# A nanobody against a Ktedonobacterales TIR domain-containing protein

A tryptophan on a β-strand marks this site on a TIR domain-containing protein from Ktedonobacterales, beside a helical stretch bearing a second tryptophan. All structures and binding effects here were predicted by computation, not measured.

Target: MAESPLDVFISYSHKDKVLRDGLSTALSNLQRQNIIHTWYDGDLVPGSEWQKILMHKLTTAHIILLLISADFIASDFCYSKEMGIALERHHKGEACVIPILLRPCDWKGAPFSELQIIPENNKAITKWADRDEAFTEVTNGIRKSIAEFKSRQSRS

Starting nanobody: EVQLVESGGGLVQPGGSLRLSCAASGRTSSIDIMGWFRQAPGKGRELVASIDARTSATYYPDSVEGRFTISRDNAKRMVYLQMNSLRAEDTAVYYCAAVRQDPGGEPYFYWGQGTQVTVSS

Modelled complex:
């Protein structure tokens, strides 16, 4: 049955909480439609109780959103073994990793750099004249990725 | 609020088995994850098993993989940890935990009081 919501793991730097909140609002319609169930991992404090369940969420999520900024790139998570596990799951088709460019930054050479980044044309969300339009473009990209993921799962 | 009560701890010889139980009460409908953590003397608290409250998907760290099994009974609002092939290094206080995340908010951890597991001959 394809009626169950997909688990979405959202990794971001705590310094991007305002932009994360904007995304959370933009995703609310997908949550109300029971298409996704979200979990946010803000990397607030190394060694926090929050970090101790990271591997549970990372190994069970269907969609993994990476909210990209200079602060995210600087985080321990970005170059961690945990990131490697997420990317391996993506290459195996077990999960779909989607980098979302929040703010302009140098992400060349980052572990996720070979993945398609949204919004398209590397236009960071903060560079859009209308922030709501930027988040709508991101939500459309996420819906497309969800549809493709579900299509792959139903062929197995 | 969520209340968690553990039971089943005790003394056991190496190679033995124990089953821990956790009774959950209160407002449990918003819980995302139930899990078991342990804390050995002089060490931080570490996760040893977790289960998604919605999907029942489980996670185990390498140190207990294949030896510990988490399960739940939703009708009884119980979570269990079956521990087999116990070793001296499994000696710790074991805590039941429930984790929720309010929409857009920080996670909340609810903890039980802990139950002692001692593996010694």
């Amino acid at each position: 049955m394809a009626e169950s919501p997909l688990d979405v793991f959202i990794s971001y730097s705590h310094k991007d909480k305002v932009l994360r909140d904007g995304l959370s609002t933009a995703l609310s319609n997908l949550q109300r439609q029971n298409i996704i169930h979200t979990w946010y991992d803000g990397d607030l404090v190394p060694g926090s109780e929050w970090q101790k369940i990271l591997m549970h969420k990372l190994t069970t999520a269907h969609i993994i959103l990476l909210l990209i900024s200079a602060d995210f790139i600087a985080s321990d998570f970005c170059y961690s073994k945990e990131m490697g596990i997420a990317l391996e799951r993506h290459h195996k088709g077990e999960a779909c990793v989607i980098p979302i460019l929040l703010r302009p930054c140098d992400w060349k050479g980052a572990p996720f750099s070979e993945l398609q980044i949204i919004p398209e044309n590397n236009k960071a969300i903060t560079k859009w004249a209308d922030r709501d339009e930027a988040f709508t473009e991101v939500t459309n990209g996420i819906r497309k990725s969800i549809a493709e993921f579900k299509s792959r799962q139903s062929r197995s | 609020e969520v209340q968690l009560v553990e039971s089943g701890g005790g003394l056991v010889q190496p190679g033995g088995s124990l089953r821990l139980s956790c009774a959950a009460s209160g407002r449990t409908s918003s819980i995302d994850i139930m899990g078991w953590f342990r804390q050995a003397p002089g060490k931080g608290r570490e996760l040893v098993a977790s289960i998604d409250a919605r999907t029942s998907a489980t996670y185990y760290p390498d140190s207990v993989e294949g030896r510990f099994t988490i399960s739940r009974d939703n009708a009884k609002r119980m979570v269990y940890l079956q521990m087999n092939s116990l070793r001296a290094e499994d000696t710790a206080v074991y805590y039941c935990a429930a984790v929720r995340q309010d929409p857009g908010g920080e996670p909340y951890f609810y903890w039980g009081q802990g139950t002692q597991v001692t593996v010694s001959s």

Numbering runs sequentially along each chain, without an antibody scheme. All replacements were in the binder. Each mutant was made from, and compared with, the best design so far, called the reference.

## 1. I33T, F109P

Introduced together, I33T and F109P were predicted to be neutral for binding, and the reference stayed. In CDR1, Ile33 had rested against target Ile53, His56 and Lys57, whereas threonine hydrogen-bonded to Lys57. In CDR3, proline kept target Trp50 but lost Glu49 and Ile53. New polar contacts, including a salt bridge from binder Asp32 to target Lys57, may have offset the lost packing.

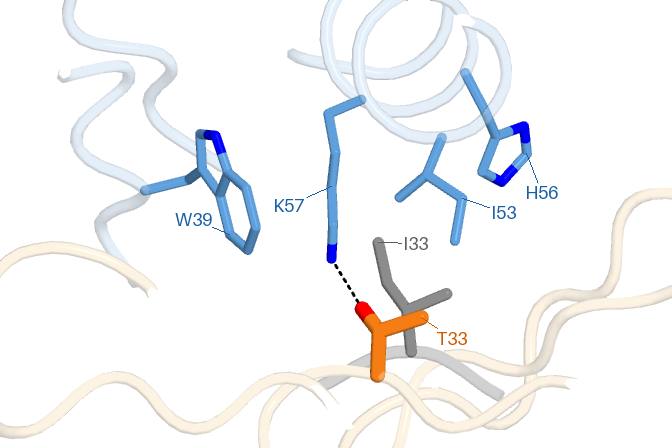
I33T near target Trp39, Ile53, His56 and Lys57, with the old side chain gray, the new one orange and target residues blue. The close-ups each come from a single predicted structure, whose polar contacts are dashed; a bond that most other predictions lack is treated as absent in the text.

## 2. D32N, T55D

D32N with T55D likely made a far poorer binder than the reference. Asp32 had lain against target Trp39, and CDR2's Thr55 had grazed target Asp7. A new carboxylate there might repel Asp7, but no reliable complex emerged to test that idea.

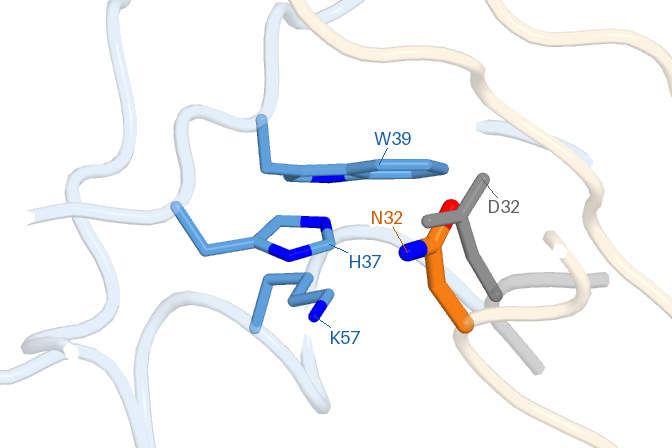
D32N near target His37, Trp39 and Lys57.

## 3. V99D, P107M

The V99D, P107M mutant was predicted to associate about as readily as the reference and was not kept. These CDR3 positions traded tryptophans: 99 moved from target Trp39 and Ile53 to Trp50, and 107 from Trp50 to Trp39. Both rings stayed covered, perhaps explaining the tolerance.

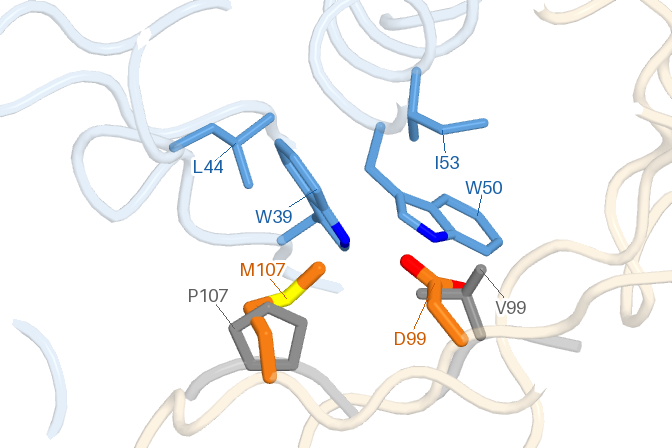
V99D and P107M near target Trp39, Leu44, Trp50 and Ile53.

## 4. Q101R, P107F

Where Q101R and P107F were made, predicted affinity fell. Arginine kept Gln101's packing on target Trp39 and Tyr40, but its hydrogen bond went to the backbone of Thr38 instead of Tyr40. Phe107 left target Trp50 for Trp39, Tyr40 and Leu44. Binder Gly104 lost its backbone bond to target Arg20, suggesting that the extra bulk displaced CDR3.

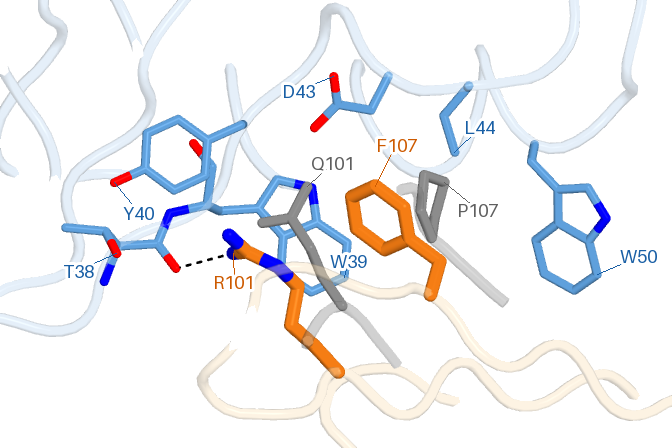
Q101R and P107F near target Thr38, Trp39, Tyr40 and Trp50.

## 5. R54Y, A57H, Q101M, G104E

Introducing R54Y, A57H, Q101M and G104E sharply lowered predicted affinity. Tyrosine could not reproduce Arg54's salt bridge to target Asp7, nor methionine Gln101's hydrogen bond. Ala57 had sat against target Thr60, and Gly104 had bonded to Arg20. Without a dependable model of the complex, the cause remained unresolved.

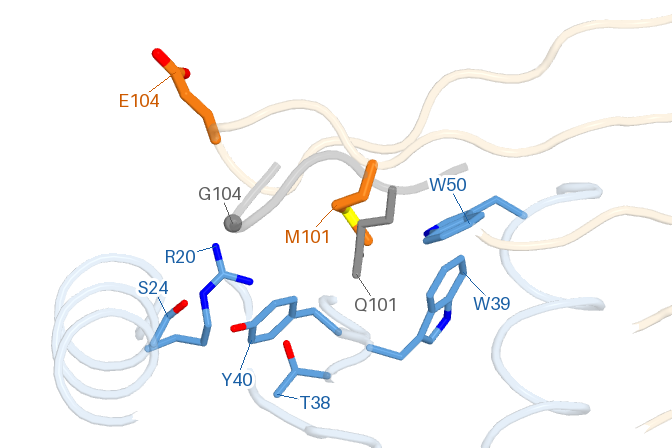
Q101M and G104E near target Arg20, Ser24, Trp39 and Tyr40.

## 6. D32G, Y59R, E106Q, F109W

Together, D32G, Y59R, E106Q and F109W were a large predicted setback, and the binder could not be placed confidently. Three packing residues had changed: Asp32 on target Trp39, Tyr59 on Met55, His56 and Thr59, and Phe109 on Glu49, Trp50 and Ile53. Binder Glu106 had been peripheral.

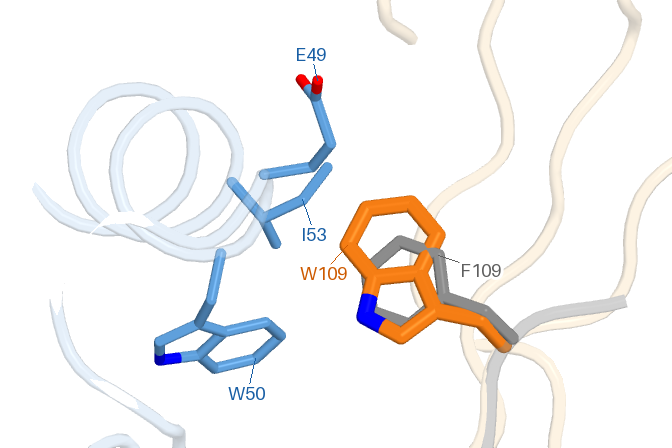
F109W near target Glu49, Trp50 and Ile53.

## 7. A57L, Q101Y

A57L with Q101Y likely gave a poorer binder than the reference. Leu57 still met target Thr60, while Tyr101 kept glutamine's contacts and added target Trp50. However, binder Val99 lost target Trp39 and Gly104 lost Arg20, so the ring may have been accommodated at its neighbors' expense.

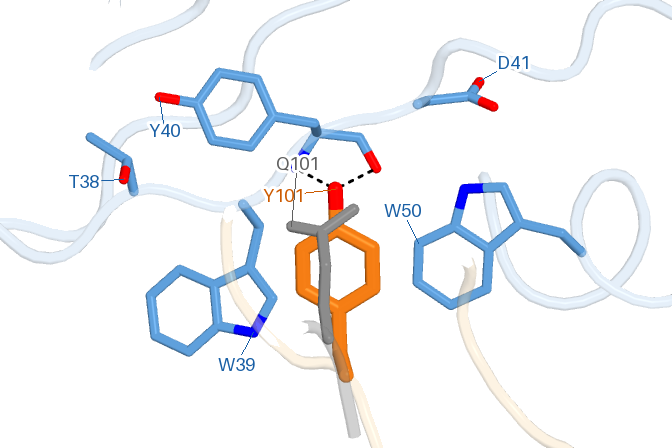
Q101Y near target Trp39, Tyr40 and Trp50.

## 8. D52T, S56G

The D52T, S56G mutant was predicted to associate more readily and became the reference. In CDR2, Asp52 had sat close to the like-charged target Asp7. Neutral threonine instead packed against target Trp39 and hydrogen-bonded to His56, while binder Arg54 gained contacts with target Pro5. Relief of repulsion was a plausible cause, although Gly56, which like serine made no lasting contact, could have helped the loop turn.

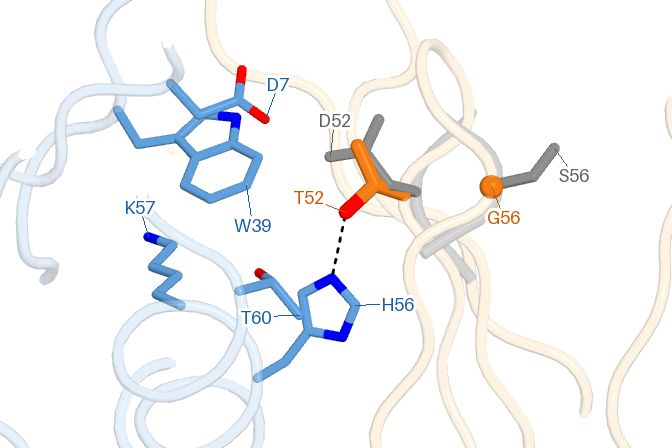
D52T and S56G near target Asp7, Trp39 and His56.

## 9. Q101L, P107Y

With Q101L and P107Y, predicted affinity dropped steeply. Leucine retained target Trp39 but lost Tyr40, having no amide to bond with its backbone. Tyr107 met target Trp50, as proline had, so its bulk brought no new partner.

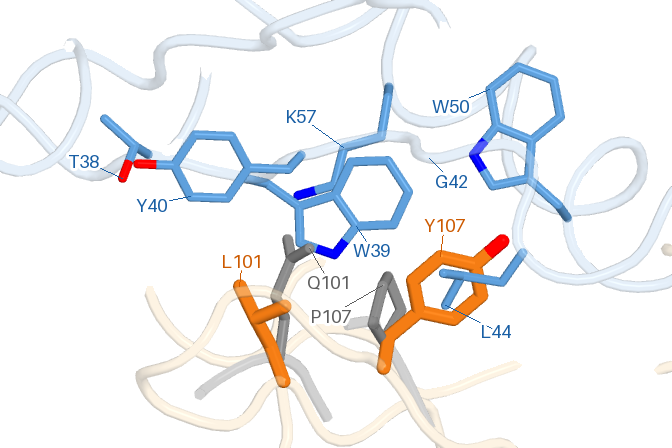
Q101L and P107Y near target Trp39, Tyr40 and Trp50.

## 10. D32N, Y59V

Introducing D32N and Y59V greatly lowered predicted affinity. Asn32 stayed on target Trp39 and added a hydrogen bond to Lys57. Val59 reached only target His56, losing Met55 and Thr59. Reduced coverage of the helix could explain this, but D32N had now appeared in two much poorer mutants and was also suspect.

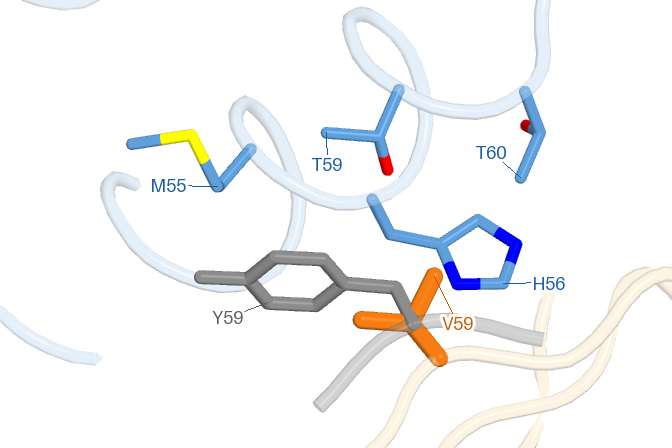
Y59V near target Met55, His56 and Thr59.

## 11. D32E, P107I

D32E and P107I were a predicted improvement and were carried forward. The longer Glu32 kept target Trp39, hydrogen-bonded to His37 and formed a salt bridge with Lys57, despite approaching Asp7. Ile107 spanned target Trp39 and Trp50, where proline had touched only Trp50. A branched hydrocarbon plausibly suited the two rings, though either replacement could have driven the gain.

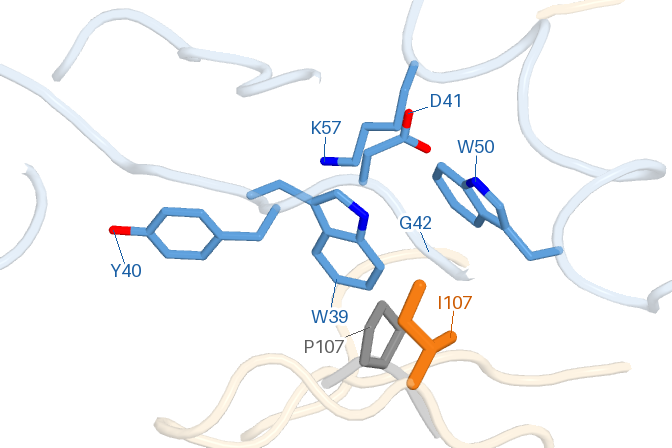
P107I near target Trp39 and Trp50.

## 12. V99T, F109L

V99T with F109L likely made a poorer binder than the reference. The more polar Thr99 only brushed target Trp39, where valine had packed. Leu109 gave up target Trp50 and Ile53 and scarcely reached Glu49. Binder Phe37 also lost Ile53, suggesting a loosened hydrophobic center.

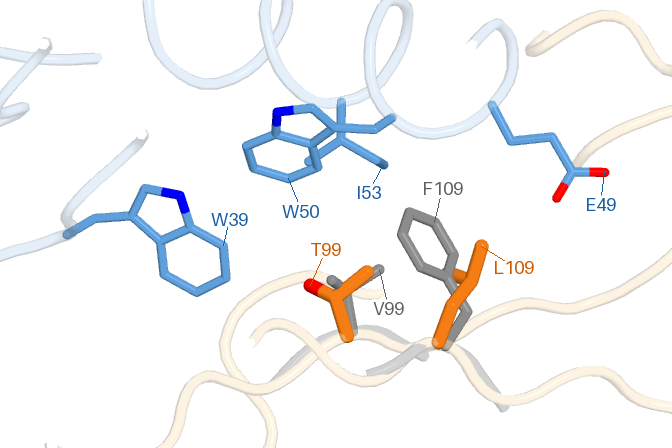
V99T and F109L near target Trp39, Glu49, Trp50 and Ile53.

## 13. S30G, A53V, G104D, G105Y

The mutant carrying S30G, A53V, G104D and G105Y was predicted to associate more readily and became the reference. Gly105 had only grazed target Arg20, but tyrosine lay against Arg20, Ser24 and Tyr40 and hydrogen-bonded to Ser24. This may have outweighed the backbone bond to Arg20 lost with G104D. Binder positions 30 and 53 made no persistent contact before or after.

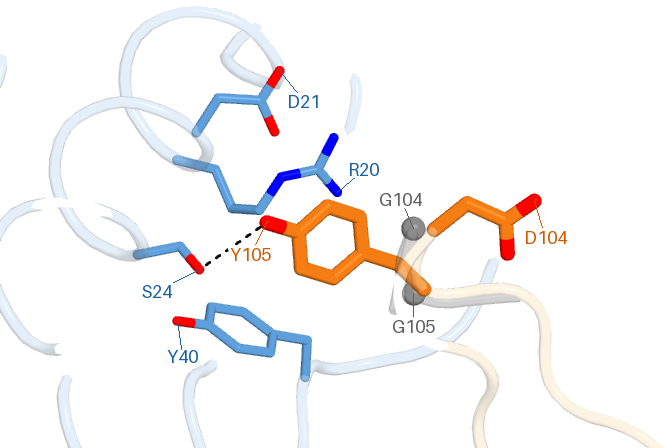
G104D and G105Y near target Arg20, Asp21, Ser24 and Tyr40.

## 14. I33V, A57S, Y59E, Y105F

Where I33V, A57S, Y59E and Y105F were made, predicted affinity plunged. Val33 lost target His56, and Ser57 loosened from Thr60. Glu59 hydrogen-bonded to target His56 but left Met55 and Thr59, and binder Ser50 lost His56 altogether. Phe105 kept tyrosine's packing but, lacking a hydroxyl, could not bond to target Ser24. The cost may have been spread across both patches.

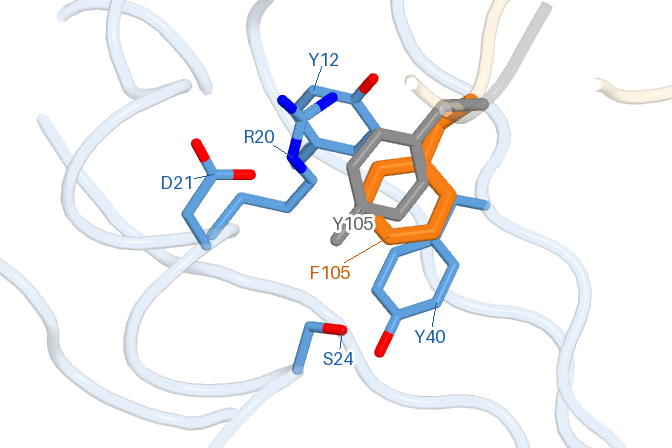
Y105F near target Arg20, Ser24 and Tyr40.

## 15. E32D, Y59F, Y105N, I107T

Introducing E32D, Y59F, Y105N and I107T lowered predicted affinity. Asp32 exchanged the hydrogen bond to target His37 for a salt bridge to Lys57, and Phe59 kept tyrosine's contacts. Asn105 still bonded to target Ser24 but no longer covered Arg20, while Thr107 lost Trp50. Smaller, polar CDR3 side chains probably buried less surface.

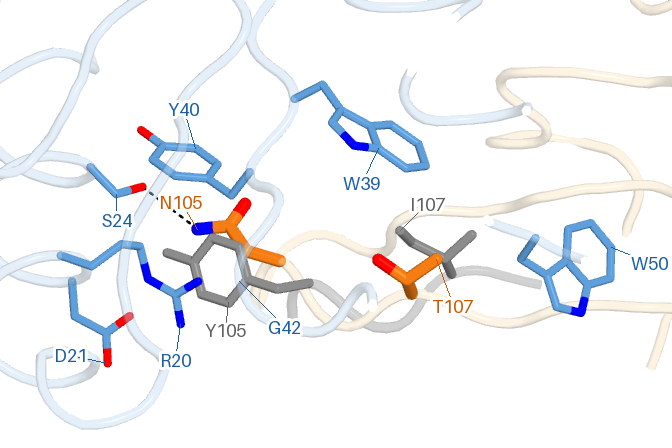
Y105N and I107T near target Arg20, Ser24, Trp39, Tyr40 and Trp50.

## 16. T52I, R100Y, Y105S, F109I

T52I, R100Y, Y105S and F109I together were a large predicted setback. Ile52 traded threonine's hydrogen bond to target His56 for packing on His56 and Thr60. Position 100 still barely reached target Trp39. Ser105 bonded to target Arg20 and touched Tyr40 but lost Ser24, and Ile109 retained only Trp50. Binder Ile33 and Ser50 also stopped packing on target His56, suggesting a broadly poorer fit.

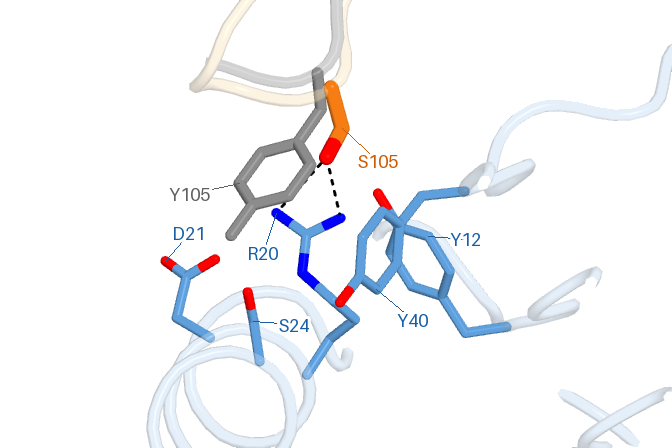
Y105S near target Arg20, Ser24 and Tyr40.

## The final design and what the target favors

Mutant 13 was the best overall, with a confidently modelled interface and far better predicted binding than the start. It carried S30G, D32E, D52T, A53V, S56G, G104D, G105Y and P107I.

Final nanobody: EVQLVESGGGLVQPGGSLRLSCAASGRTSGIEIMGWFRQAPGKGRELVASITVRTGATYYPDSVEGRFTISRDNAKRMVYLQMNSLRAEDTAVYYCAAVRQDPDYEIYFYWGQGTQVTVSS

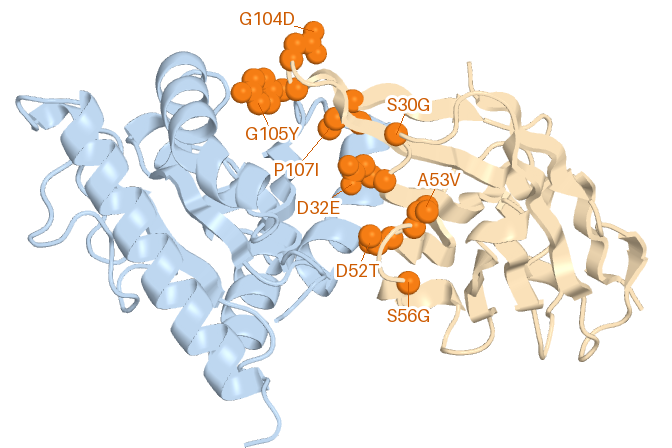
The final complex, with the target pale blue, the binder pale orange and side chains differing from the start as orange spheres.

No replacement was tested alone, so these preferences are inferences. The predictions favored covering target Trp39, Trp50 and Ile53 with binder Val99, Ile107 and Phe109, although polar 99 and proline 109 were each tolerated in one combination. Binder Gln101 paired packing with a bond to the backbone of target Tyr40. Tyr105 supplied both a ring against target Arg20 and a hydroxyl for Ser24.

Around target His56, the favored binder residues were hydrophobic Ile33, small hydrogen-bonding Ser50 and Thr52, and aromatic Tyr59, with framework Phe37 and Leu47 against the same helix. Binder Arg54 complemented target Asp7, and Glu32 reached His37.

The predictions argued against aspartate at binder position 52, asparagine or glycine at 32, aromatic rings at 107, nonaromatic residues at 59, and replacing Gln101 or Tyr105.